Designing an antibody against a bacterial MIP18 family-like protein

Our target is a bacterial protein containing a MIP18 family-like domain. Here is its sequence, which may cover just one domain: MKQFVPLKLDDSENHEKPVQQELPPSDAPVVDRIIANIKTVYDPEIPVDIFSLGLIYSVRFYEETKKAEVVMTLTSPGCFAAGMIPGQVEQKVLEVPEVETVHVELTFDPPWDKSMMSEAAKLELGFW

The site is mostly loops, with a little helix, and we approach it with this antibody Fv: VH: QVQLVESGPGRVKPSQTLSLTCTVSGDSLSIIAVKWNWIRQPAGKELEWIGRINSTGSTSYNPSLKSRVTISVDRSKNEFSLTLNSVTAADTAVYFCGRARVFRGLEYWGQGTLVTVSS VL: AIQMTQSPSTLSASVGDRVTITCRASQDINNWLAWYQQKPGKAPKLLIYDVSKLQSGVPTRFSGSGSGTEFTLTISSLQPDDFASYYCQQDYYGTTFGRGTKVEIK

Predicted structure:
Amino acid sequence: MKQFVPLKLDDSENHEKPVQQELPPSDAPVVDRIIANIKTVYDPEIPVDIFSLGLIYSVRFYEETKKAEVVMTLTSPGCFAAGMIPGQVEQKVLEVPEVETVHVELTFDPPWDKSMMSEAAKLELGFW
Amino acid sequence: QVQLVESGPGRVKPSQTLSLTCTVSGDSLSIIAVKWNWIRQPAGKELEWIGRINSTGSTSYNPSLKSRVTISVDRSKNEFSLTLNSVTAADTAVYFCGRARVFRGLEYWGQGTLVTVSS
Amino acid sequence: AIQMTQSPSTLSASVGDRVTITCRASQDINNWLAWYQQKPGKAPKLLIYDVSKLQSGVPTRFSGSGSGTEFTLTISSLQPDDFASYYCQQDYYGTTFGRGTKVEIK
């Protein structure tokens, strides 16, 4: 995620429209499997996955060190229940076998905005 | 038409537990895009947000009240409830329930119920 | 915790007056700001959300402006129905209401 705009998956529209998320095959690129695990994390106040909310700005995996780096935000810094989300992201990223360490950076620069949500999330929440 | 109605005892003794219920009609507590709130207002004073609960049962509380507050939902009755423990005279207020769509204000309010804490 | 400073605390005005109420946040609240009207013995009524967006059914004489930490509610021509208390509310750092502005008949 360059300039910290929400990471978007081109393939989110190419699937045969699964009703719920399916995990990628075990031979998929590590970053794709990291993102799939991140998609299992939900905002506690807005029950939509954090990737569809546009909370993930960047995901990187370094082969030499087996380190993952995730840059993310929250919908607002004052969301009491959402303060647990970075820890949940860390846990889900560590479930990918190739990942030995993870660093999750929380930033509000740029601050999150409703326009960062996926089109599907906007429709589900009644935003146009 | 969405309507919210608070119910519960009008008087609670000090050190006891205040319990209120908000009955919701014209809308479902399962709507993903809304949050269900409790707010109070002592006579002649400012509004104080108590907390809220969403469609999945996730709660958020005012830090000044968090140690004493529980908000819960009963989907079968389309109700959500407030419990406030160890009350004092400072908890005397009009209590409102309210509905807010995510990223918007509190667009629906109950009429409010006065709760007096006295011996 | 965010402090919401509302001014004036009381305002005397006549029908037809232009009324301005200000609300200042102790930190930038990313425009997560709403305005409410409350009449005695009644629940508050949402007027404006996102600083300037008028809630459905609210008369167009109400408007909101501002950004960052400074926000204003304006009533362009005060009507008899507008004598009430007005509250701002931020929702970026938890939820905090201003202390209110009572608009009274002069």

I mark the antibody's heavy chain with H: and its light chain with L:, leaving target residues unprefixed. Numbering is sequential along each chain, not by an antibody scheme. Every structure and every effect on binding here comes from computation, not experiment.

At the start, CDR-H2 faces the loop from P44 to P47, which includes the acidic E45. CDR-H1 lies against P47, E124 and L125, while CDR-H3 reaches a hydrophobic patch formed by I46, W112, M117 and F127. The light chain covers T75 through G78.

Round one pairs H:K35Q with H:T56I. The lysine, in CDR-H1, forms a salt bridge with E45, and the threonine, in CDR-H2, rests on P47. In the model, the pair seems to help binding, and it becomes the running best. The glutamine only grazes E45, the isoleucine stays on P47, and H:R104 gains a hydrogen bond to the G126 backbone. A nonpolar side chain may suit the proline ring better, though we can't separate the two mutations here.

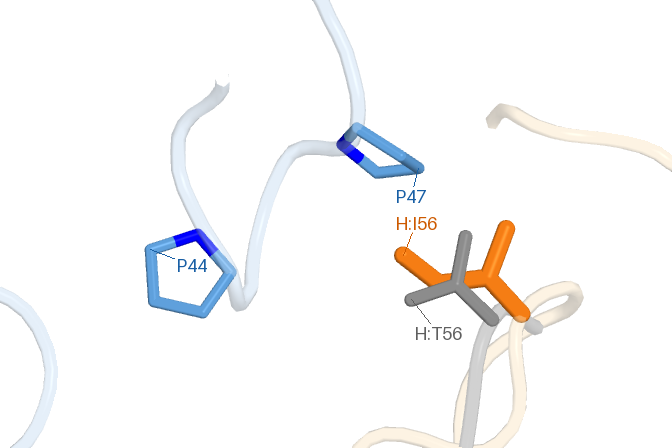
H:T56I beside P44 and P47, with the old side chain gray, the new one orange and target residues blue. Dashes in these pictures mark polar contacts in a single prediction; the text follows the consensus of the predictions, so the two can differ.

Round two combines H:S58W and L:Y92I. The CDR-H2 serine hydrogen-bonds to the P44 backbone. The CDR-L3 tyrosine lies against S76 and P77, and its backbone bonds to S76. Probably, says the model, this pair leaves the antibody binding far less tightly, so we drop it. No reliable pose emerges. Tryptophan might crowd the loop, or isoleucine might poorly replace the ring.

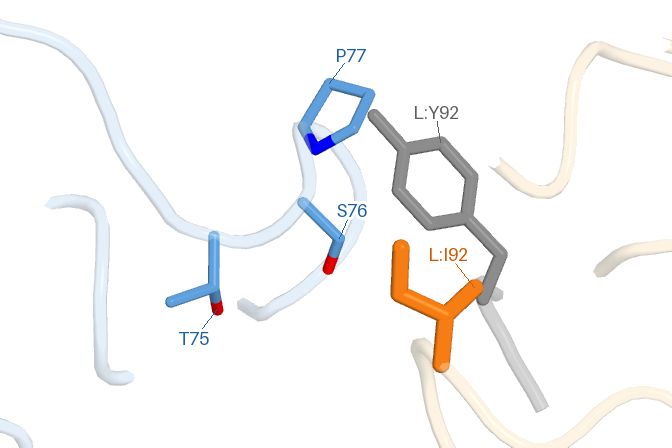
L:Y92I laid onto the earlier design's pose, with T75, S76 and P77.

Round three is L:N30R, in CDR-L1, where asparagine hydrogen-bonds to the W112 backbone. Against the running best, it likely ties on predicted binding, and we keep asparagine. Arginine leans on P111 instead. Elsewhere, H:I32 gains contact with L125 as H:V102 loses it, and H:R104 lets go of G126. These shifts may simply cancel.

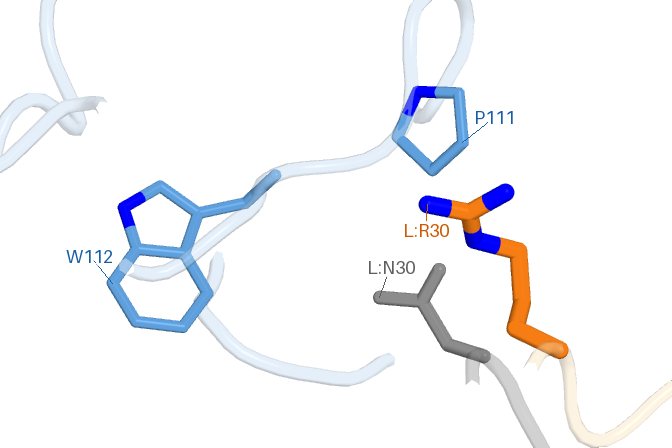
L:N30R with P111 and W112.

Round four tries H:S58T, at the serine bonded to the P44 backbone. The model expects binding to rise, and threonine joins the running best. It preserves that bond and adds packing against P44 and E45, although H:S60 loses its hydrogen bond to E45. The extra methyl plausibly fills a small space while the hydroxyl keeps its job.

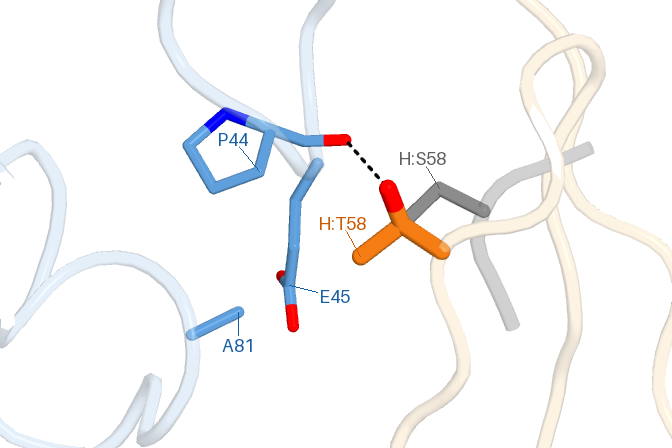
H:S58T with P44, E45 and A81.

Round five takes us to CDR-H3 with H:V102W, replacing a valine that touches F127. This seems to hurt predicted binding, so valine stays. Yet tryptophan reaches I46, T75, W112 and L125 as well as F127. Those contacts don't explain the loss, though fitting in so large a ring might strain the loop.

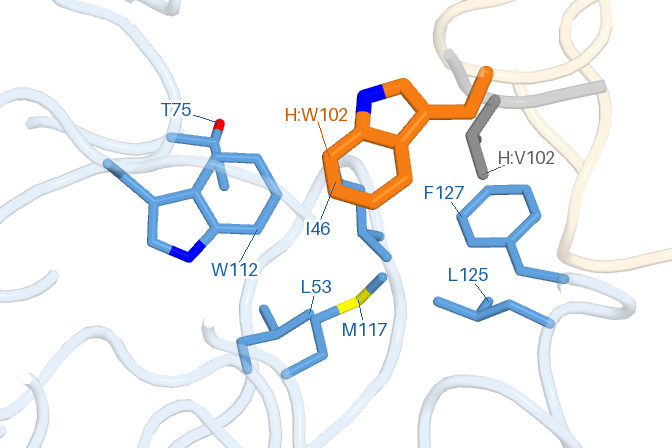
H:V102W among I46, L53, T75, W112, M117, L125 and F127.

Round six pairs H:V102I with H:F103L. The valine touches F127, and the neighbouring phenylalanine touches I46, W112 and F127. The prediction is that these probably leave the antibody binding less tightly, and neither is kept. Isoleucine adds I46, while leucine loses it and sits against W112, K114 and F127. I suspect the aromatic ring is missed, but either mutation could be responsible.

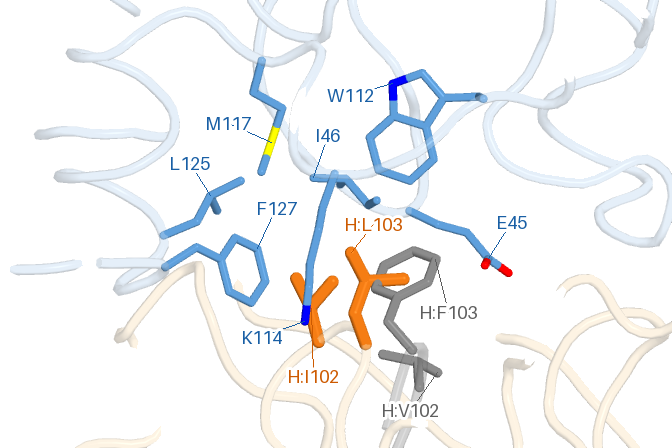
H:V102I and H:F103L near I46, W112, K114 and F127.

Round seven brings H:N54Y and H:I56M, both in CDR-H2. The asparagine hydrogen-bonds to the backbones of P44 and E45, and the isoleucine rests on P47. Against the running best, the pair likely loses heavily on predicted binding and is set aside. The model can't place this variant with confidence, so it is only a guess that tyrosine disrupts a close backbone fit.

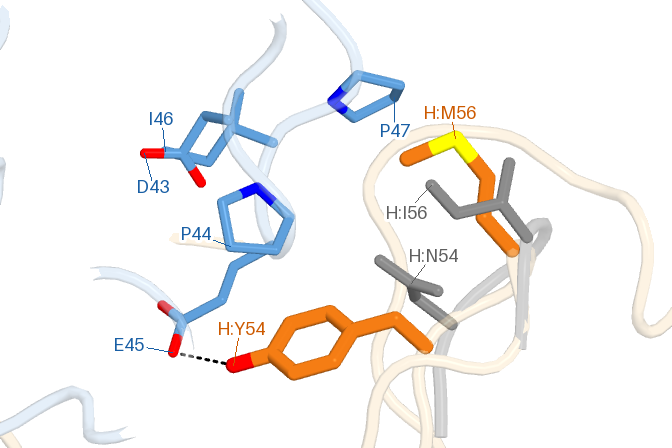
H:N54Y and H:I56M with the loop from D43 to P47.

Round eight is H:I31N, at a CDR-H1 isoleucine with no persistent target contact. The model expects binding to rise, and we carry the mutation forward. Asparagine makes no lasting contact either, so contacts don't explain the gain. Perhaps a polar residue here favors a useful loop shape.

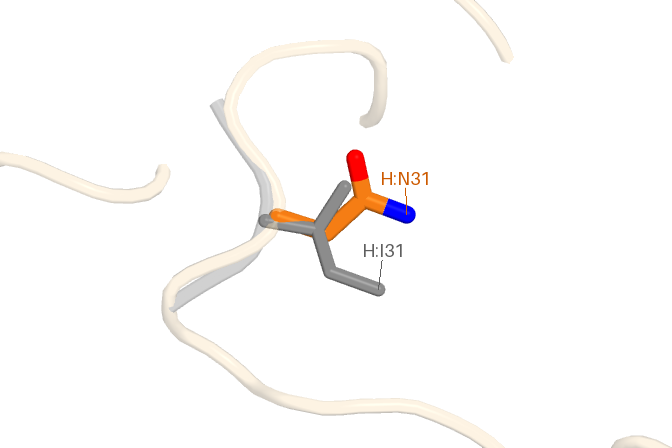
H:I31N, with no target residue near enough to draw.

Round nine tries two reversions, H:N31I and H:I56T. The asparagine stays clear of the target, while the isoleucine now spans P44 and P47. Together they seem to hurt predicted binding badly, and the running best stands. H:I31 again makes no steady contact, threonine reaches only P47, and H:N54 picks up packing against E45. The loss looks larger than the previous round's gain, suggesting that isoleucine's hold on both prolines matters too.

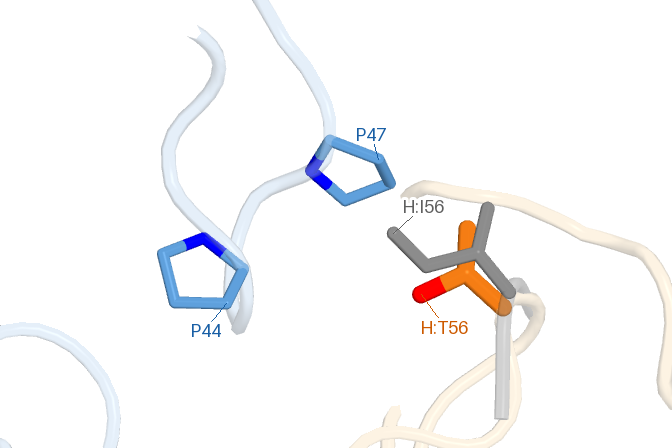
H:I56T with P44 and P47.

Round ten is H:F103W. The phenylalanine now nestles among I46, T75, W112, M117 and F127. Probably, by this model, the antibody binds about as tightly, so phenylalanine remains. Tryptophan retains those partners and adds K114 and L125, and H:V102 gains I46. The patch apparently accepts a bigger ring without rewarding it.

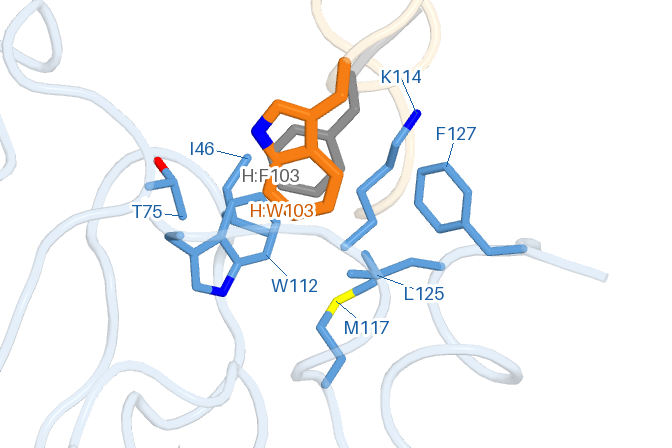
H:F103W among I46, T75, W112, K114, M117, L125 and F127.

Round eleven combines H:Q35F and H:S60Y, in CDR-H1 and CDR-H2, where both residues merely brush E45. Against the running best, the pair is predicted to roughly tie and isn't adopted. Phenylalanine presses on E45, as does H:N54. Tyrosine contacts G78 and C79 and hydrogen-bonds to the G78 backbone. The cost of burying a charged glutamate might offset these additions.

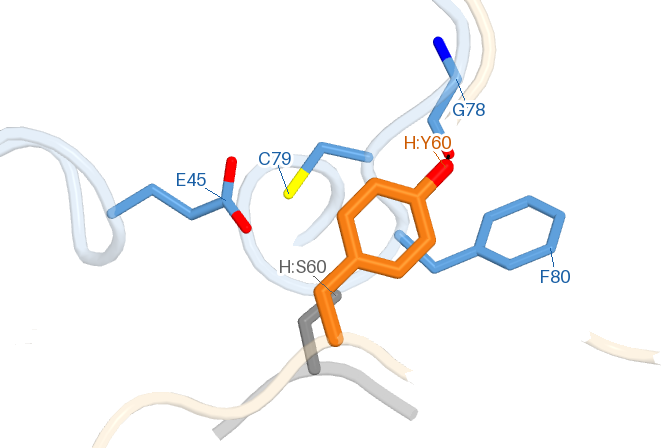
H:S60Y with E45, G78, C79 and F80.

Round twelve pairs H:T58S with H:F103K. Threonine both bonds to and packs against P44, and phenylalanine occupies the hydrophobic patch. The model expects binding to fall sharply, so we keep neither. Serine retains the bond without the packing. Lysine forms a salt bridge with E45 and, through its backbone, a hydrogen bond to K114, while H:V102 gains I46. The new polar links probably can't repay the lost nonpolar contact.

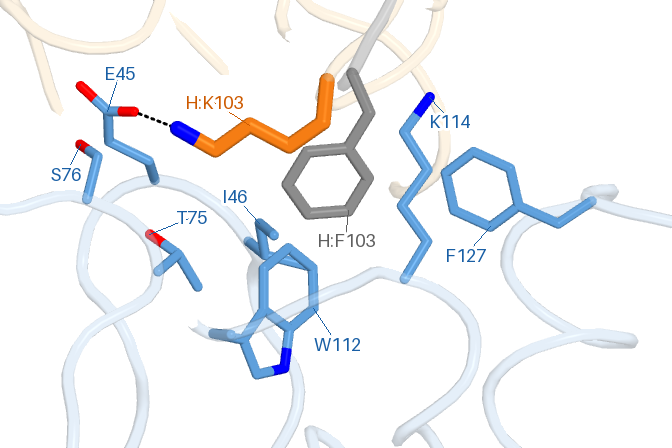
H:F103K near E45, I46, W112, K114 and F127.

Round thirteen changes that same phenylalanine in the patch on its own, with H:F103S. This seems to hurt predicted binding, and we leave it behind. Serine hydrogen-bonds to K114 but gives up the ring's packing, and H:V102 shifts from F127 to I46. Being a single mutation, this is more direct evidence that the patch prefers a large hydrophobic partner.

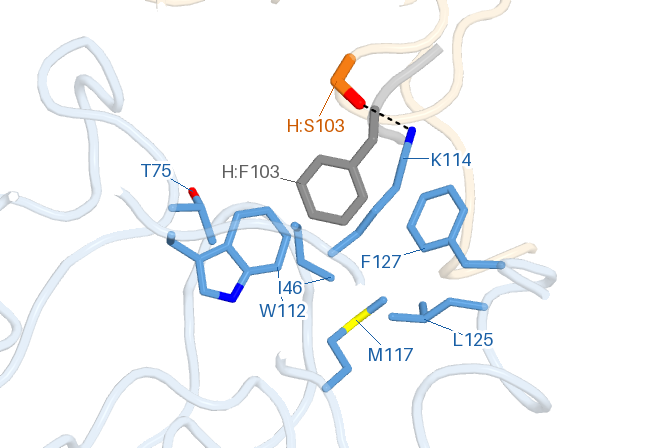
H:F103S near I46, T75, W112, K114, M117 and F127.

Round fourteen combines H:A33V and H:N54Y. The CDR-H1 alanine touches L125, and the asparagine holds the P44 and E45 backbones. The computed result is that the antibody probably binds far less tightly, and the running best is unchanged. Valine still touches L125. Tyrosine packs against E45 and hydrogen-bonds to it, but the backbone bonds vanish, along with the H:R52 salt bridge to E45 and the H:F103 contact with M117. Both variants carrying H:N54Y fare badly, which casts suspicion on it, though neither isolates it.

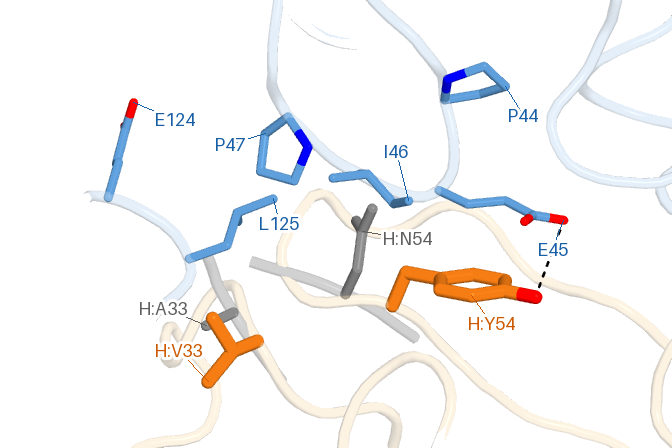
H:A33V and H:N54Y with P44 through P47, E124 and L125.

Round fifteen pairs H:F103K with L:Y93S. Phenylalanine fills the hydrophobic patch, and the CDR-L3 tyrosine lies on P77. Against the running best, the pair likely loses by a wide margin on predicted binding and is dropped. There is no trustworthy pose to inspect, but removing both rings plausibly weakens two anchors at once.

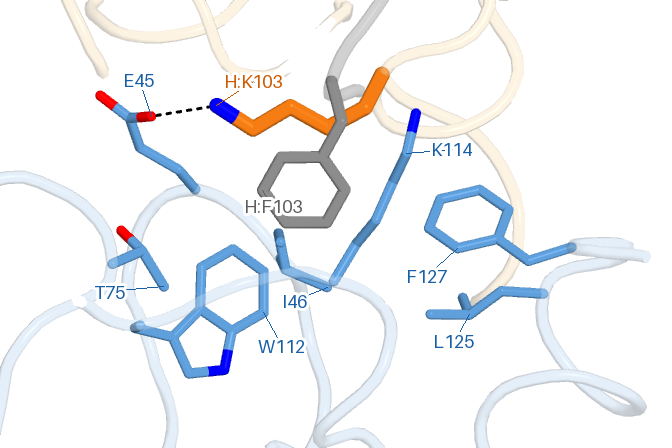
H:F103K with E45, I46, T75, W112, K114, L125 and F127.

The best design overall is therefore the one from round eight, carrying H:I31N, H:K35Q, H:T56I and H:S58T. It is predicted to bind far better than the start, with moderate confidence in the modelled interface. Here is its sequence: VH: QVQLVESGPGRVKPSQTLSLTCTVSGDSLSNIAVQWNWIRQPAGKELEWIGRINSIGTTSYNPSLKSRVTISVDRSKNEFSLTLNSVTAADTAVYFCGRARVFRGLEYWGQGTLVTVSS VL: AIQMTQSPSTLSASVGDRVTITCRASQDINNWLAWYQQKPGKAPKLLIYDVSKLQSGVPTRFSGSGSGTEFTLTISSLQPDDFASYYCQQDYYGTTFGRGTKVEIK

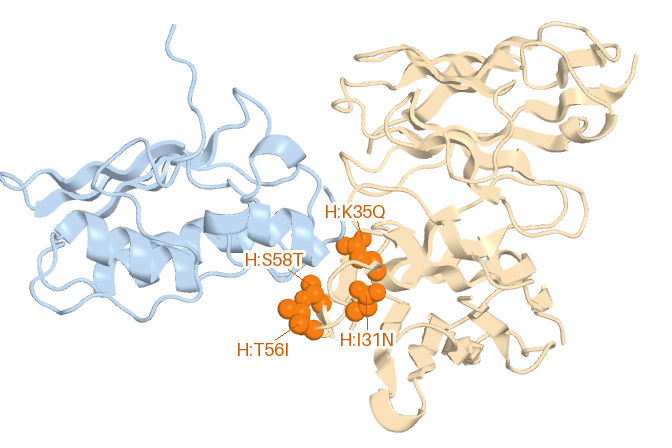
The final complex, with the target pale blue, the antibody pale orange and side chains that differ from the start as orange spheres.

So what does this target want? At the loop from P44 to P47, the predictions favor a close fit: asparagine at H:54 to bond to the backbone, nonpolar isoleucine at H:56 across the prolines, and threonine at H:58 for both bonding and packing. H:R52 pairs with E45, and a second positive charge at H:35 appears dispensable. At the hydrophobic patch, they favor an aromatic ring at H:103, where phenylalanine is enough, beside a compact valine at H:102. They also prefer asparagine to isoleucine at H:31, for unclear reasons.

Around that core, H:I32 and H:A33 cover L125, the aromatic L:W32, L:Y92 and L:Y93 line the stretch from T75 to G78, and L:D50 pairs with K114, though none of these is tested alone. The predictions argue against polar or charged residues at H:103, against tryptophan at H:102 and, more tentatively, against bulky rings at H:54 and H:58 or giving up the CDR-L3 tyrosines.